Minibinder substitutions against cyanobacterial PilT

Target, twitching motility protein PilT from Cyanobacteriota (possibly one domain of it): MNTPLRCVVDTSVCIKYFIADPLTTKVNQLFGHLANPQTEIFVPDLFYIESANVMWKYVRAKMYTAAEVQVDLATLKNFPLRVVSTADLMADAVTIALNHNISAYDACYVALSVQVGAILLTLDAKLVKALNNSHHNICLFNDFEFPPLPLI

Starting binder, 85 residues: GRNYTDMSLDEIRDEVLEAFEEQPDYWGDDPDVDFEELLDELRNADDIEDFFQVLLSYFGFDDIDEAESQGLTLQRLLANIIENR

Here is the predicted structure of the unmutated complex.
């Protein structure tokens, strides 16, 4: 039985769709799953401003232009992601942050993973290590294997 | 592109400082940050990790782990600075 992809993603994964990287092909495969309407890729709403902030840091480093940021933000906005309000995540995020000594920003993604029952995909190896041996469903994106696409 | 991971600190410092000093208005265009302090900190960095942290802080990254999780490696940053002069 082919189960549609369900996951939480963070900015570390998403940025490699826009900024060329050895993992860009795998990130393209991830977002290519959005062509299946049963795919659910969840993000907290803070994901958008975090993504914009990463792109702006690249502009400060002269590796990206302000015009490229605007084009890419428009592209990101059009992805059919499932967005969850940080107001609905913040209490769980604070508890997780305190229990694992991580930021509330990172813990927000972990809280979302718990609330929607989906694996968190990240390229932040320290976050994965901090939650290792916990009940949280988190995977380093490099190690994740996509489910087969459903048959029509 | 060049592989900068094999270069010594002295080689990296020399090339980066040359690139910055050739285009100070371009690299030092942010009025909220002190470009001359950046140059002094780069001259005085004790090792590659300190050198990289100084560059990252100037560009607004908190630390090396943050930058690398967001795809900014030392190799990529050096290529951008050195090859775009």
């Amino acid at each position: 039985m082919n189960t549609p992809l369900r996951c939480v993603v963070d900015t570390s994964v998403c940025i490699k769709y826009f900024i060329a990287d050895p993992l860009t092909t795998k990130v393209n495969q991830l977002f290519g799953h959005l062509a299946n309407p049963q795919t659910e890729i969840f993000v907290p709403d803070l994901f958008y401003i975090e993504s914009a902030n990463v792109m702006w840091k690249y502009v400060r480093a002269k590796m990206y232009t302000a015009a490229e940021v605007q084009v890419d933000l428009a592209t990101l906005k059009n992805f059919p992601l499932r967005v969850v309000s940080t107001a609905d995540l913040m209490a769980d995020a604070v508890t997780i942050a305190l229990n694992h000594n991580i930021s509330a920003y990172d813990a927000c993604y972990v809280a979302l993973s718990v609330q929607v029952g989906a694996i968190l995909l990240t390229l932040d190896a320290k976050l994965v290590k901090a939650l290792n041996n916990s009940h949280h469903n988190i995977c380093l994106f490099n190690d994740f294997e996509f489910p087969p696409l459903p048959l029509i | 592109g060049r592989n900068y991971t094999d270069m010594s600190l002295d080689e990296i410092r020399d090339e980066v400082l040359e690139a910055f000093e050739e285009q100070p208005d371009y690299w030092g265009d942010d009025p909220d940050v002190d470009f001359e302090e950046l140059l002094d900190e780069l001259r005085n960095a004790d090792d590659i990790e300190d050198f990289f942290q100084v560059l990252l802080s100037y560009f607004g990254f908190d630390d090396i782990d943050e930058a690398e999780s967001q795809g900014l490696t030392l190799q990529r940053l050096l290529a951008n600075i050195i090859e775009n002069r």

The site centred on a target helix carrying Val54, Lys57, Tyr58, Arg60 and Ala61, and on the following loop with Lys62 and Met63. The target's Lys16, Ala20, Asp21, Asp124 and Lys126 flanked it. The surface thus mixed positive charges with nonpolar patches.

All structures and outcomes here were computed predictions, not laboratory measurements. Each candidate was made from the best design so far and compared with it, and its substitutions were carried forward only where stated. Substituted residues always belong to the binder.

Candidate 1 changed Asp30 to Gln, Glu66 to Met, Leu72 to Ala and Arg76 to Gln. The two acids had formed salt bridges with the target's Arg60 and Lys57, respectively. Leu72 had rested on its Tyr58 and Met63, and Arg76 had hydrogen-bonded to its Ala20 backbone. The set was predicted to be a setback. No reliable pose emerged, perhaps because charge pairing and nonpolar contact were removed together.

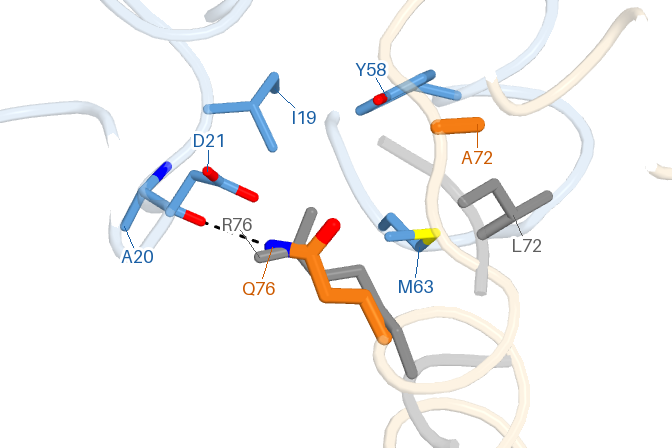
Arg76 to Gln and Leu72 to Ala near target Ala20, Tyr58 and Met63, with old side chains gray, new ones orange and target residues blue. Throughout, dashed lines are the polar contacts of just the one model drawn; some don't hold up in repeat predictions, and the text doesn't count them.

Candidate 2 changed Gln70 to Met, in helix 4, and Arg76 to Thr, in helix 5. Gln70 had touched target Val54 and made a backbone hydrogen bond with target Tyr58, while Arg76 had reached target Ala20 and Met63. In the prediction, this binder performed like the starting design. Met70 kept the old contacts and added target Lys57, but Thr76 only grazed the surface and binder Gly71 lost its bond to target Tyr58. Gains and losses may have cancelled.

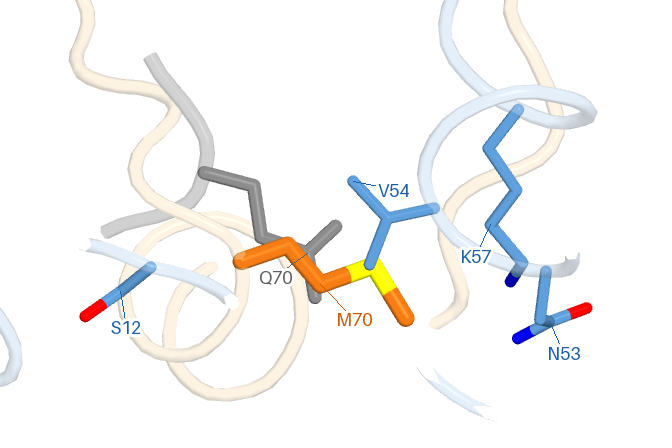
Gln70 to Met beside target Val54 and Lys57.

Candidate 3 changed Trp27 to Gln, Asp29 to Glu, Asp30 to Met and Arg76 to Trp. The first two, in a binder loop, had held target Lys62 by packing and a salt bridge. Asp30 had paired with target Arg60, and Arg76 with the target's Ala20 backbone. Interaction was predicted to be strongly disfavoured. The binder could not be placed confidently. Glu29 preserved the charge, but losing the neighbouring ring may have loosened the hold on target Lys62.

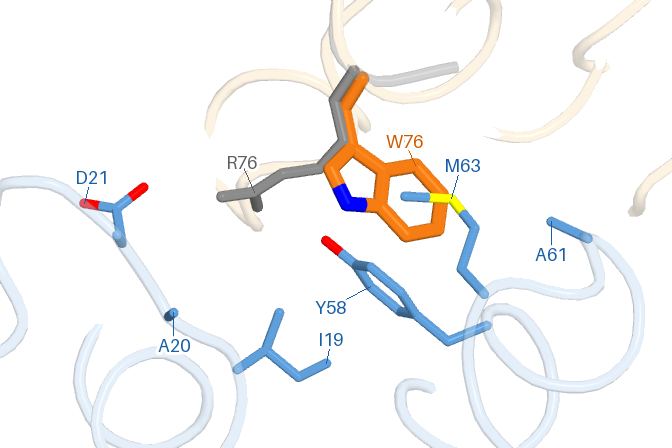
Arg76 to Trp near target Ala20, Asp21 and Met63, with the variant laid onto the earlier pose.

Candidate 4 changed Tyr26 to Asp and Asn80 to Gly. Tyr26 had lain against target Lys62, and Asn80, in helix 5, had hydrogen-bonded to the target's Ala61 backbone and touched its Met63. This variant was expected to bind more weakly. Its docking was uncertain. Asp offers little surface for a lysine's hydrocarbon stem, and Gly has no side chain to donate a hydrogen bond, so either could have contributed.

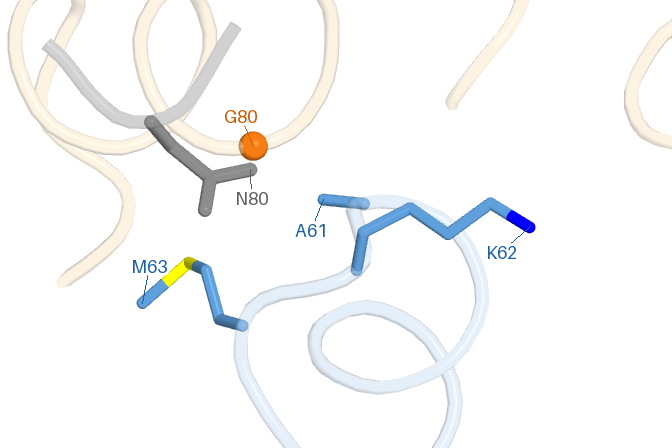
Asn80 to Gly beside target Ala61, Lys62 and Met63.

Candidate 5 changed Asp29 to Asn and Asn80 to Tyr, at the partners of target Lys62 and Ala61, respectively. The pair was predicted to be a large setback, with no dependable pose. Asn has nearly the shape of Asp but cannot form a salt bridge, and Tyr was probably too long to reproduce the short amide's bond to the target backbone.

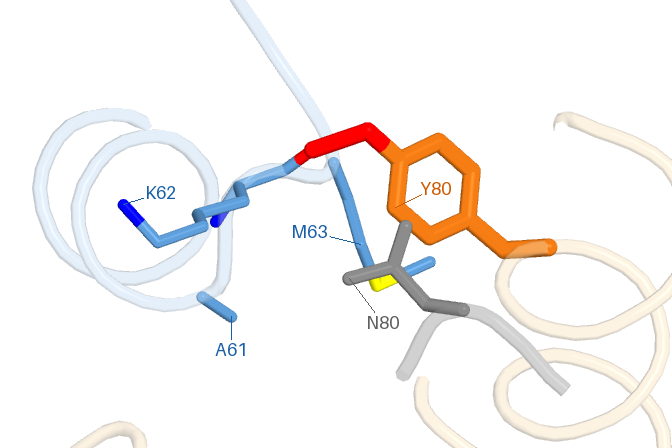
Asn80 to Tyr beside target Ala61, Lys62 and Met63.

Candidate 6 changed Asp29 to Gly, Phe59 to Met, Leu77 to Asp and Asn80 to Trp. Phe59, in helix 3, had covered target Arg60 and Ala61, and Leu77 had brushed target Ala61 and Met63. Asp29 and Asn80 had bonded to target Lys62 and Ala61. The modelled binder greatly underperformed the starting design. With no trustworthy pose, the cause stayed open, though all four changes crowded around the end of one target helix.

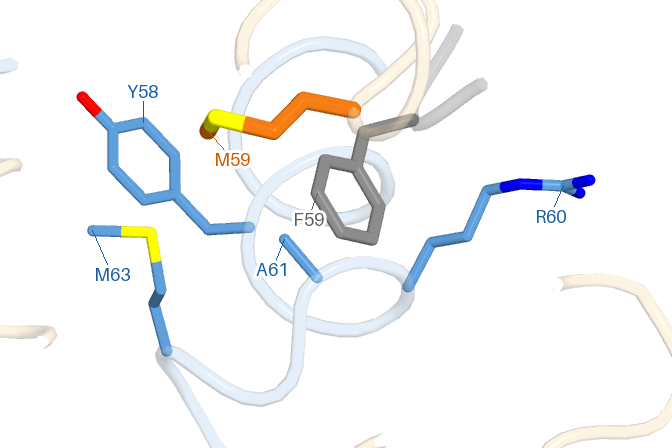
Phe59 to Met near target Arg60 and Ala61.

Candidate 7 changed Gln70 to Asp and Leu72 to Tyr. Both had made backbone hydrogen bonds with target Tyr58, with Gln70 also touching target Val54 and Leu72 target Met63. Interaction was predicted to be disfavoured. The arrangement of the complex was unresolved. Asp may have been too short, or Tyr too bulky for the leucine's place.

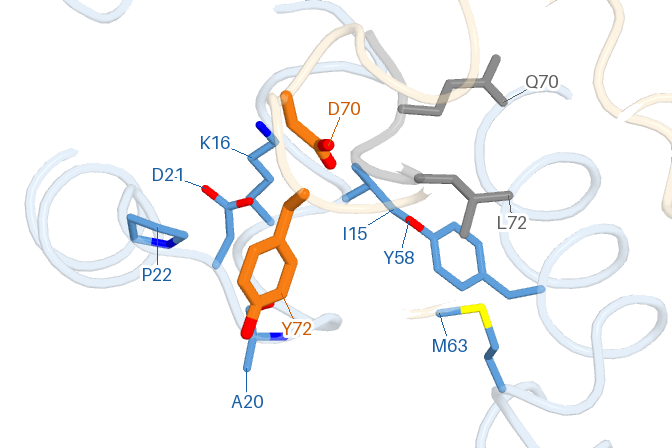
Gln70 to Asp and Leu72 to Tyr near target Lys16, Tyr58 and Met63, with the variant laid onto the earlier pose.

Candidate 8 changed Phe59 to Tyr, Gln70 to Val, Leu72 to Asp and Asn80 to Tyr. Together the old residues had covered the target's Val54, Tyr58, Arg60, Ala61 and Met63. Much weaker binding was expected, and no convincing pose was found. Putting a charge at position 72, against a nonpolar patch, was one plausible cost among several.

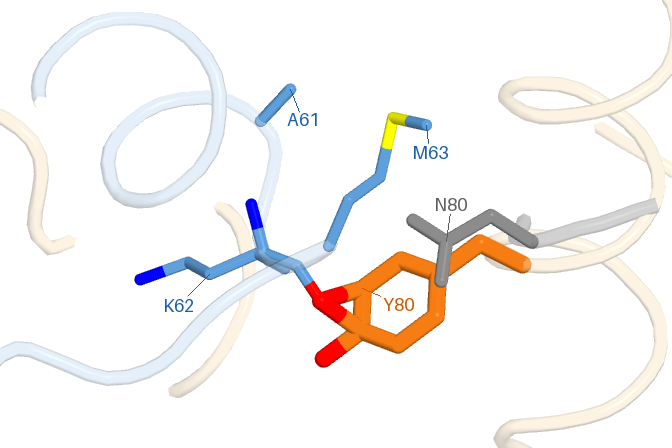
Asn80 to Tyr with target Ala61, Lys62 and Met63.

Candidate 9 changed Phe61 to Met and Gln70 to Glu. Phe61, in a loop, had leaned on target Lys57, and Gln70 had contacted target Val54 and Tyr58. The pair was predicted to be an improvement and was carried forward. Both new residues retained those contacts. Glu70 added a salt bridge to target Lys57, and binder Arg76 gained one to target Asp21, although it also neared the like charge of target Lys16. An acid with glutamine's reach probably suited this positive surface.

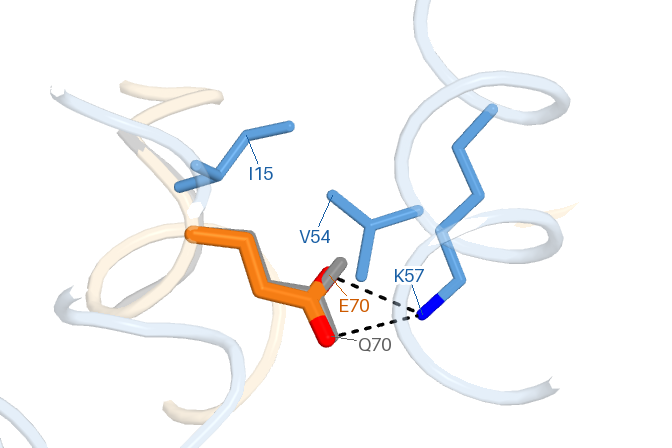
Gln70 to Glu beside target Ile15, Val54 and Lys57.

Candidate 10 changed Phe59 to Val and Gly71 to Ala. Phe59 had sat on target Arg60 and Ala61, and Gly71, in a loop, had made a backbone hydrogen bond with target Tyr58. This binder was computed to fall far behind the best design so far, and its placement was unreliable. Val covers much less surface than Phe, and Ala may have strained a turn that relied on glycine's flexibility.

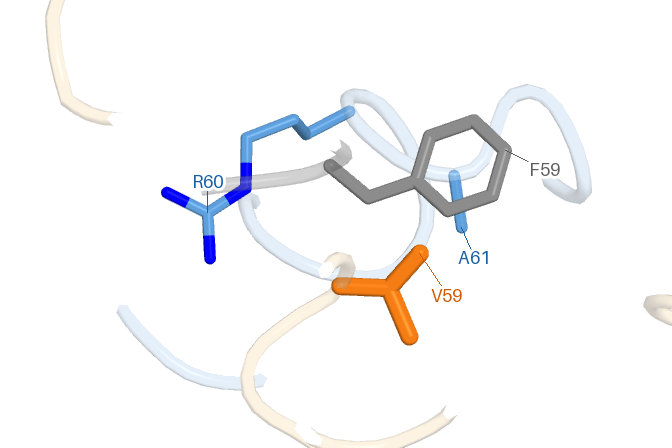
Phe59 to Val beside target Arg60 and Ala61.

Candidate 11 changed Tyr26 to Lys and Glu70 to Asp. Tyr26 had packed against target Lys62, and Glu70 had contacted target Val54, Lys57 and Tyr58. Interaction was predicted to be disfavoured. Asp70 kept all these contacts, including the salt bridge, whereas Lys26 hardly met target Lys62. That pointed to the lost ring and added positive charge, though a cost from the shorter acid could not be excluded.

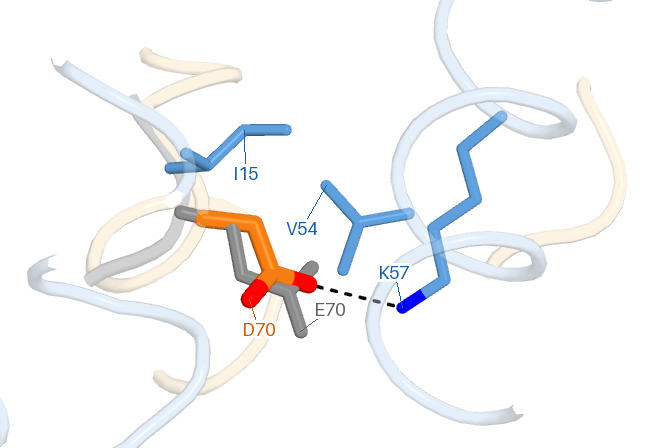
Glu70 to Asp beside target Ile15, Val54 and Lys57.

Candidate 12 changed Trp27 to Ser, Asp30 to Asn, Phe59 to Met and Arg76 to Leu. Trp27 had touched target Lys62, Asp30 and Phe59 had engaged target Arg60, and Arg76 had bonded to target Ala20, Asp21 and Tyr58. The variant was expected to bind far more weakly. No pose was credible, possibly because two rings and two salt bridges went at once.

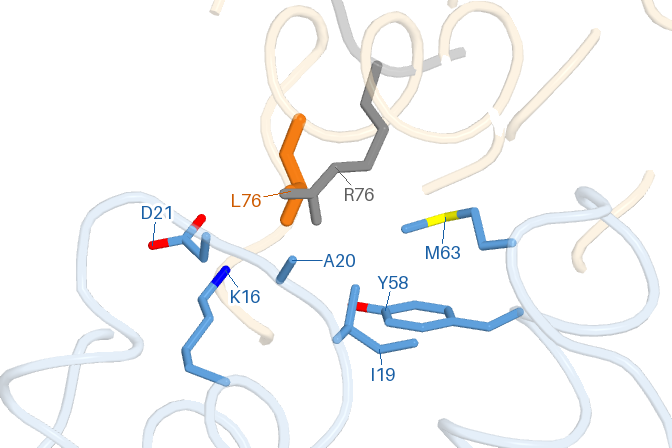
Arg76 to Leu among target Lys16, Ala20, Asp21, Tyr58 and Met63.

Candidate 13 changed Phe59 to Leu and Asn80 to Met. Phe59 had contacted target Arg60 and Ala61, and Asn80 had bonded to the backbone of the latter. The pair was predicted to be a large setback. Leu59 kept its contacts, and Met80 lay against target Lys62 and Met63 without the hydrogen bond. Binder Glu66 also lost its salt bridge to target Lys57. Nonpolar contact apparently could not replace the amide's bond, though the smaller Leu59 may have shared the cost.

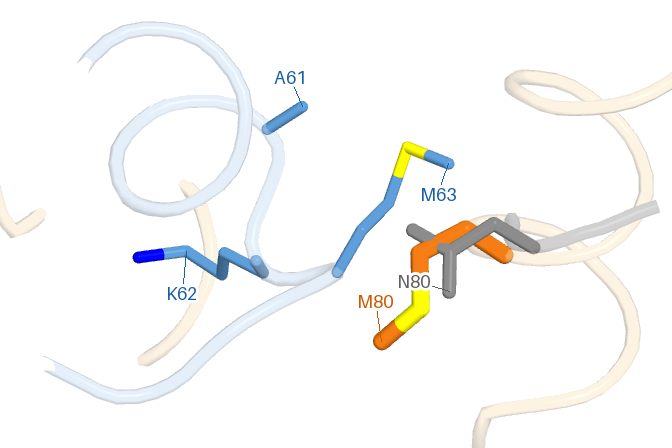
Asn80 to Met beside target Ala61, Lys62 and Met63.

Candidate 14 changed Trp27 to Tyr and Met61 to Trp. The old residues had rested on target Lys62 and Lys57, respectively. The modelled binder outperformed the best design so far and replaced it. Tyr27 stayed on target Lys62, while Trp61 spread across target Lys57, Tyr58 and Ala61. The broad indole probably covered more of the helix face. Binder Arg76 also no longer crowded target Lys16.

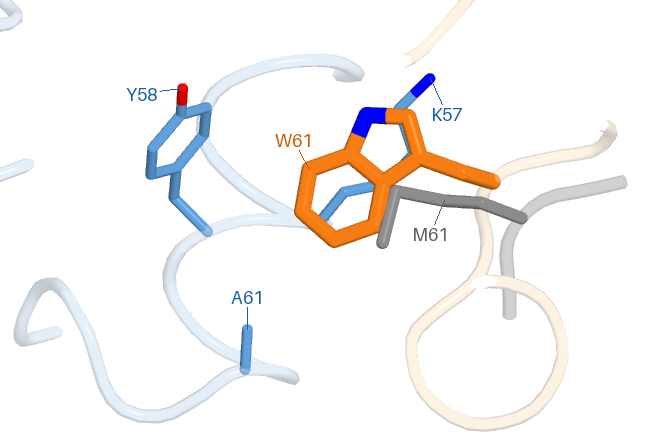
Met61 to Trp against target Lys57, Tyr58 and Ala61.

Candidate 15 changed Gln23 to Asn and Ser69 to Gln. Gln23, in a loop, had no lasting target contact, and Ser69, in helix 4, had only skimmed target Ser12 and Lys16. Interaction was predicted to be essentially unaffected. Asn23 remained unengaged. Gln69 made a backbone hydrogen bond with target Lys16 and bonded to target Asp124, while binder Asp65 lost its packing on target Lys126. Polar bonds at an interface's edge compete with water, which may explain the lack of gain.

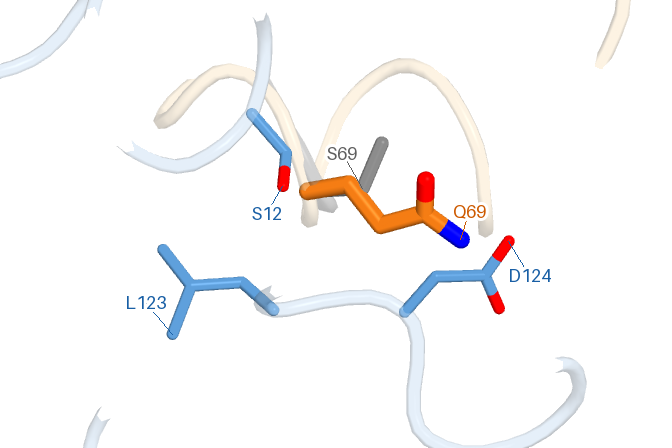
Ser69 to Gln near target Ser12, Leu123 and Asp124.

Candidate 16 changed Tyr26 to Trp, Asp30 to Leu, Val54 to Ile and Ser69 to Gln. Tyr26 had packed and hydrogen-bonded with target Lys62, and Asp30 had paired with target Arg60. Ser69 had been marginal, and the binder's Val54, in helix 3, had no steady target contact. The variant was expected to bind more tightly and became the best design so far. Trp26 kept both interactions, Ile54 stayed off the target, and Gln69 reached target Lys16 and Asp124. Leu30 lay along target Arg60 while binder Asp32 took over the salt bridge. Since Gln69 had brought no evident gain before, this double hold on the arginine or the larger ring at 26 seemed likelier causes.

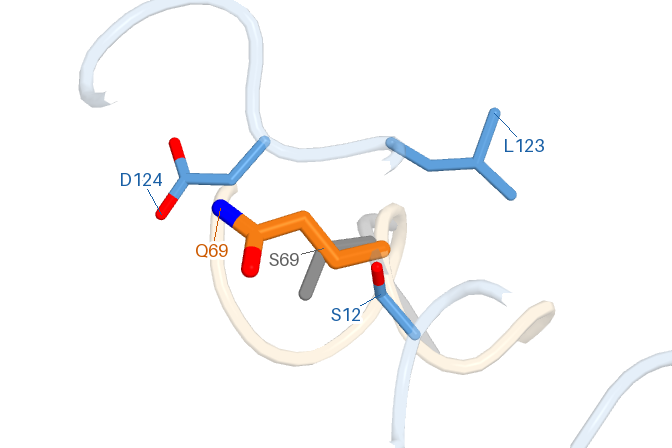
Ser69 to Gln with target Ser12, Leu123 and Asp124.

Candidate 17 changed Asp29 to Arg and Glu70 to Lys. These acids had formed salt bridges with target Lys62 and Lys57, respectively. The reversals were predicted to be a large setback. Arg29 made no steady contact, and Lys70 paired with target Glu50 instead. Binder Asp32 also lost target Arg60. One new salt bridge apparently could not offset bringing positive charges to a positive surface.

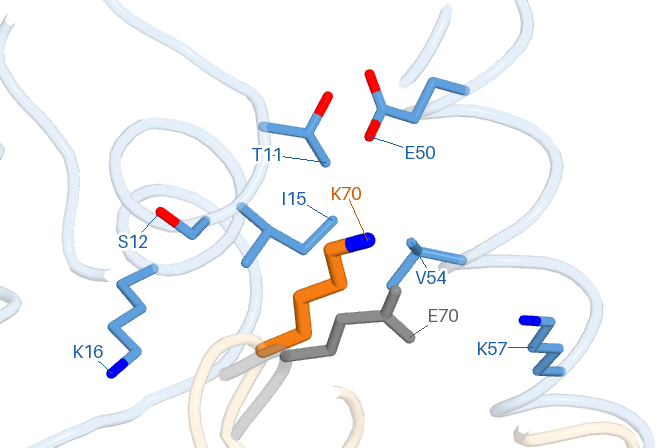
Glu70 to Lys near target Ser12, Glu50, Val54 and Lys57.

Candidate 18 changed Asp29 to Pro and Leu30 to Val, at the loop's contacts with target Lys62 and Arg60. The modelled binder greatly underperformed the best design so far. Neither new residue stayed on the target, binder Tyr27 left target Lys62, and binder Asp32 lost its salt bridge. Proline's rigidity and valine's shorter reach may have reshaped the loop, on top of the loss of the acid.

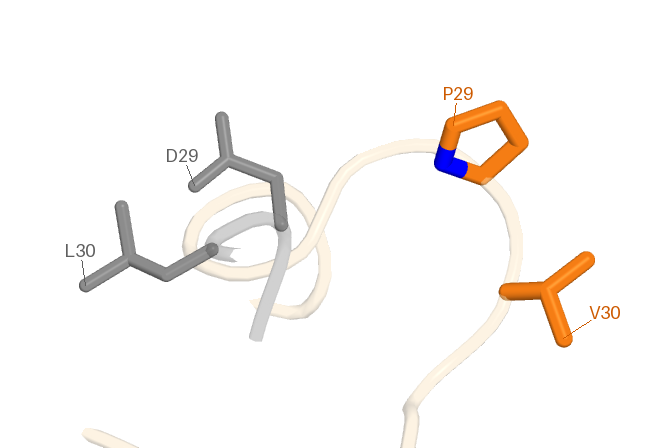
Asp29 to Pro and Leu30 to Val, with the old binder laid onto the new pose and no target residue close enough to draw.

The best design overall was candidate 16, predicted to be far better than the start and to have a confidently placed interface. Relative to the start it carried Trp26, Tyr27, Leu30, Ile54, Trp61, Gln69 and Glu70.

Final binder: GRNYTDMSLDEIRDEVLEAFEEQPDWYGDLPDVDFEELLDELRNADDIEDFFQILLSYFGWDDIDEAEQEGLTLQRLLANIIENR

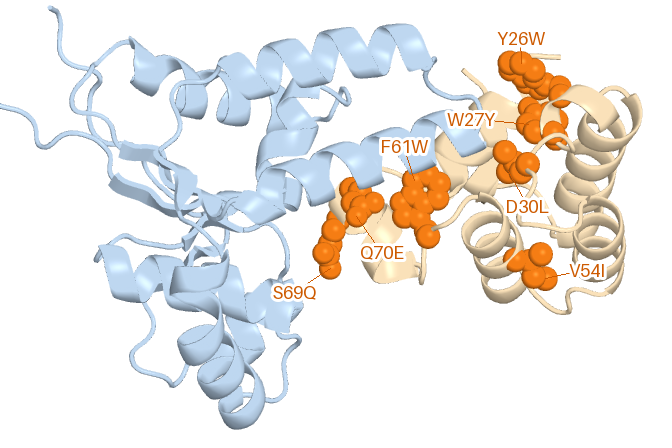
The final complex, with the target pale blue, the binder pale orange and side chains that differ from the start as orange spheres.

No substitution was tested alone, so the preferences of individual positions remained inferences. The predictions favoured meeting the target's long basic side chains with both a nonpolar surface and an acid. Target Lys62 took aromatic rings at binder positions 26 and 27, plus Asp29. Target Arg60 took Leu30 and Phe59, plus Asp32, and target Lys57 took Trp61, plus Glu66 and Glu70. Binder Leu72 covered target Tyr58 and Met63, while Arg76 and Asn80 bonded to the target backbone at Ala20 and Ala61. Binder Asp65 paired with target Lys126 at the edge.

The predictions argued against positive charges at binder positions 26, 29 and 70, and against giving up the rings at 26 and 27. Every candidate that replaced Asp29, Phe59, Leu72 or Asn80 fared worse, even with similar side chains. Gains came with broader nonpolar cover and an added acid, while those four residues stayed in place.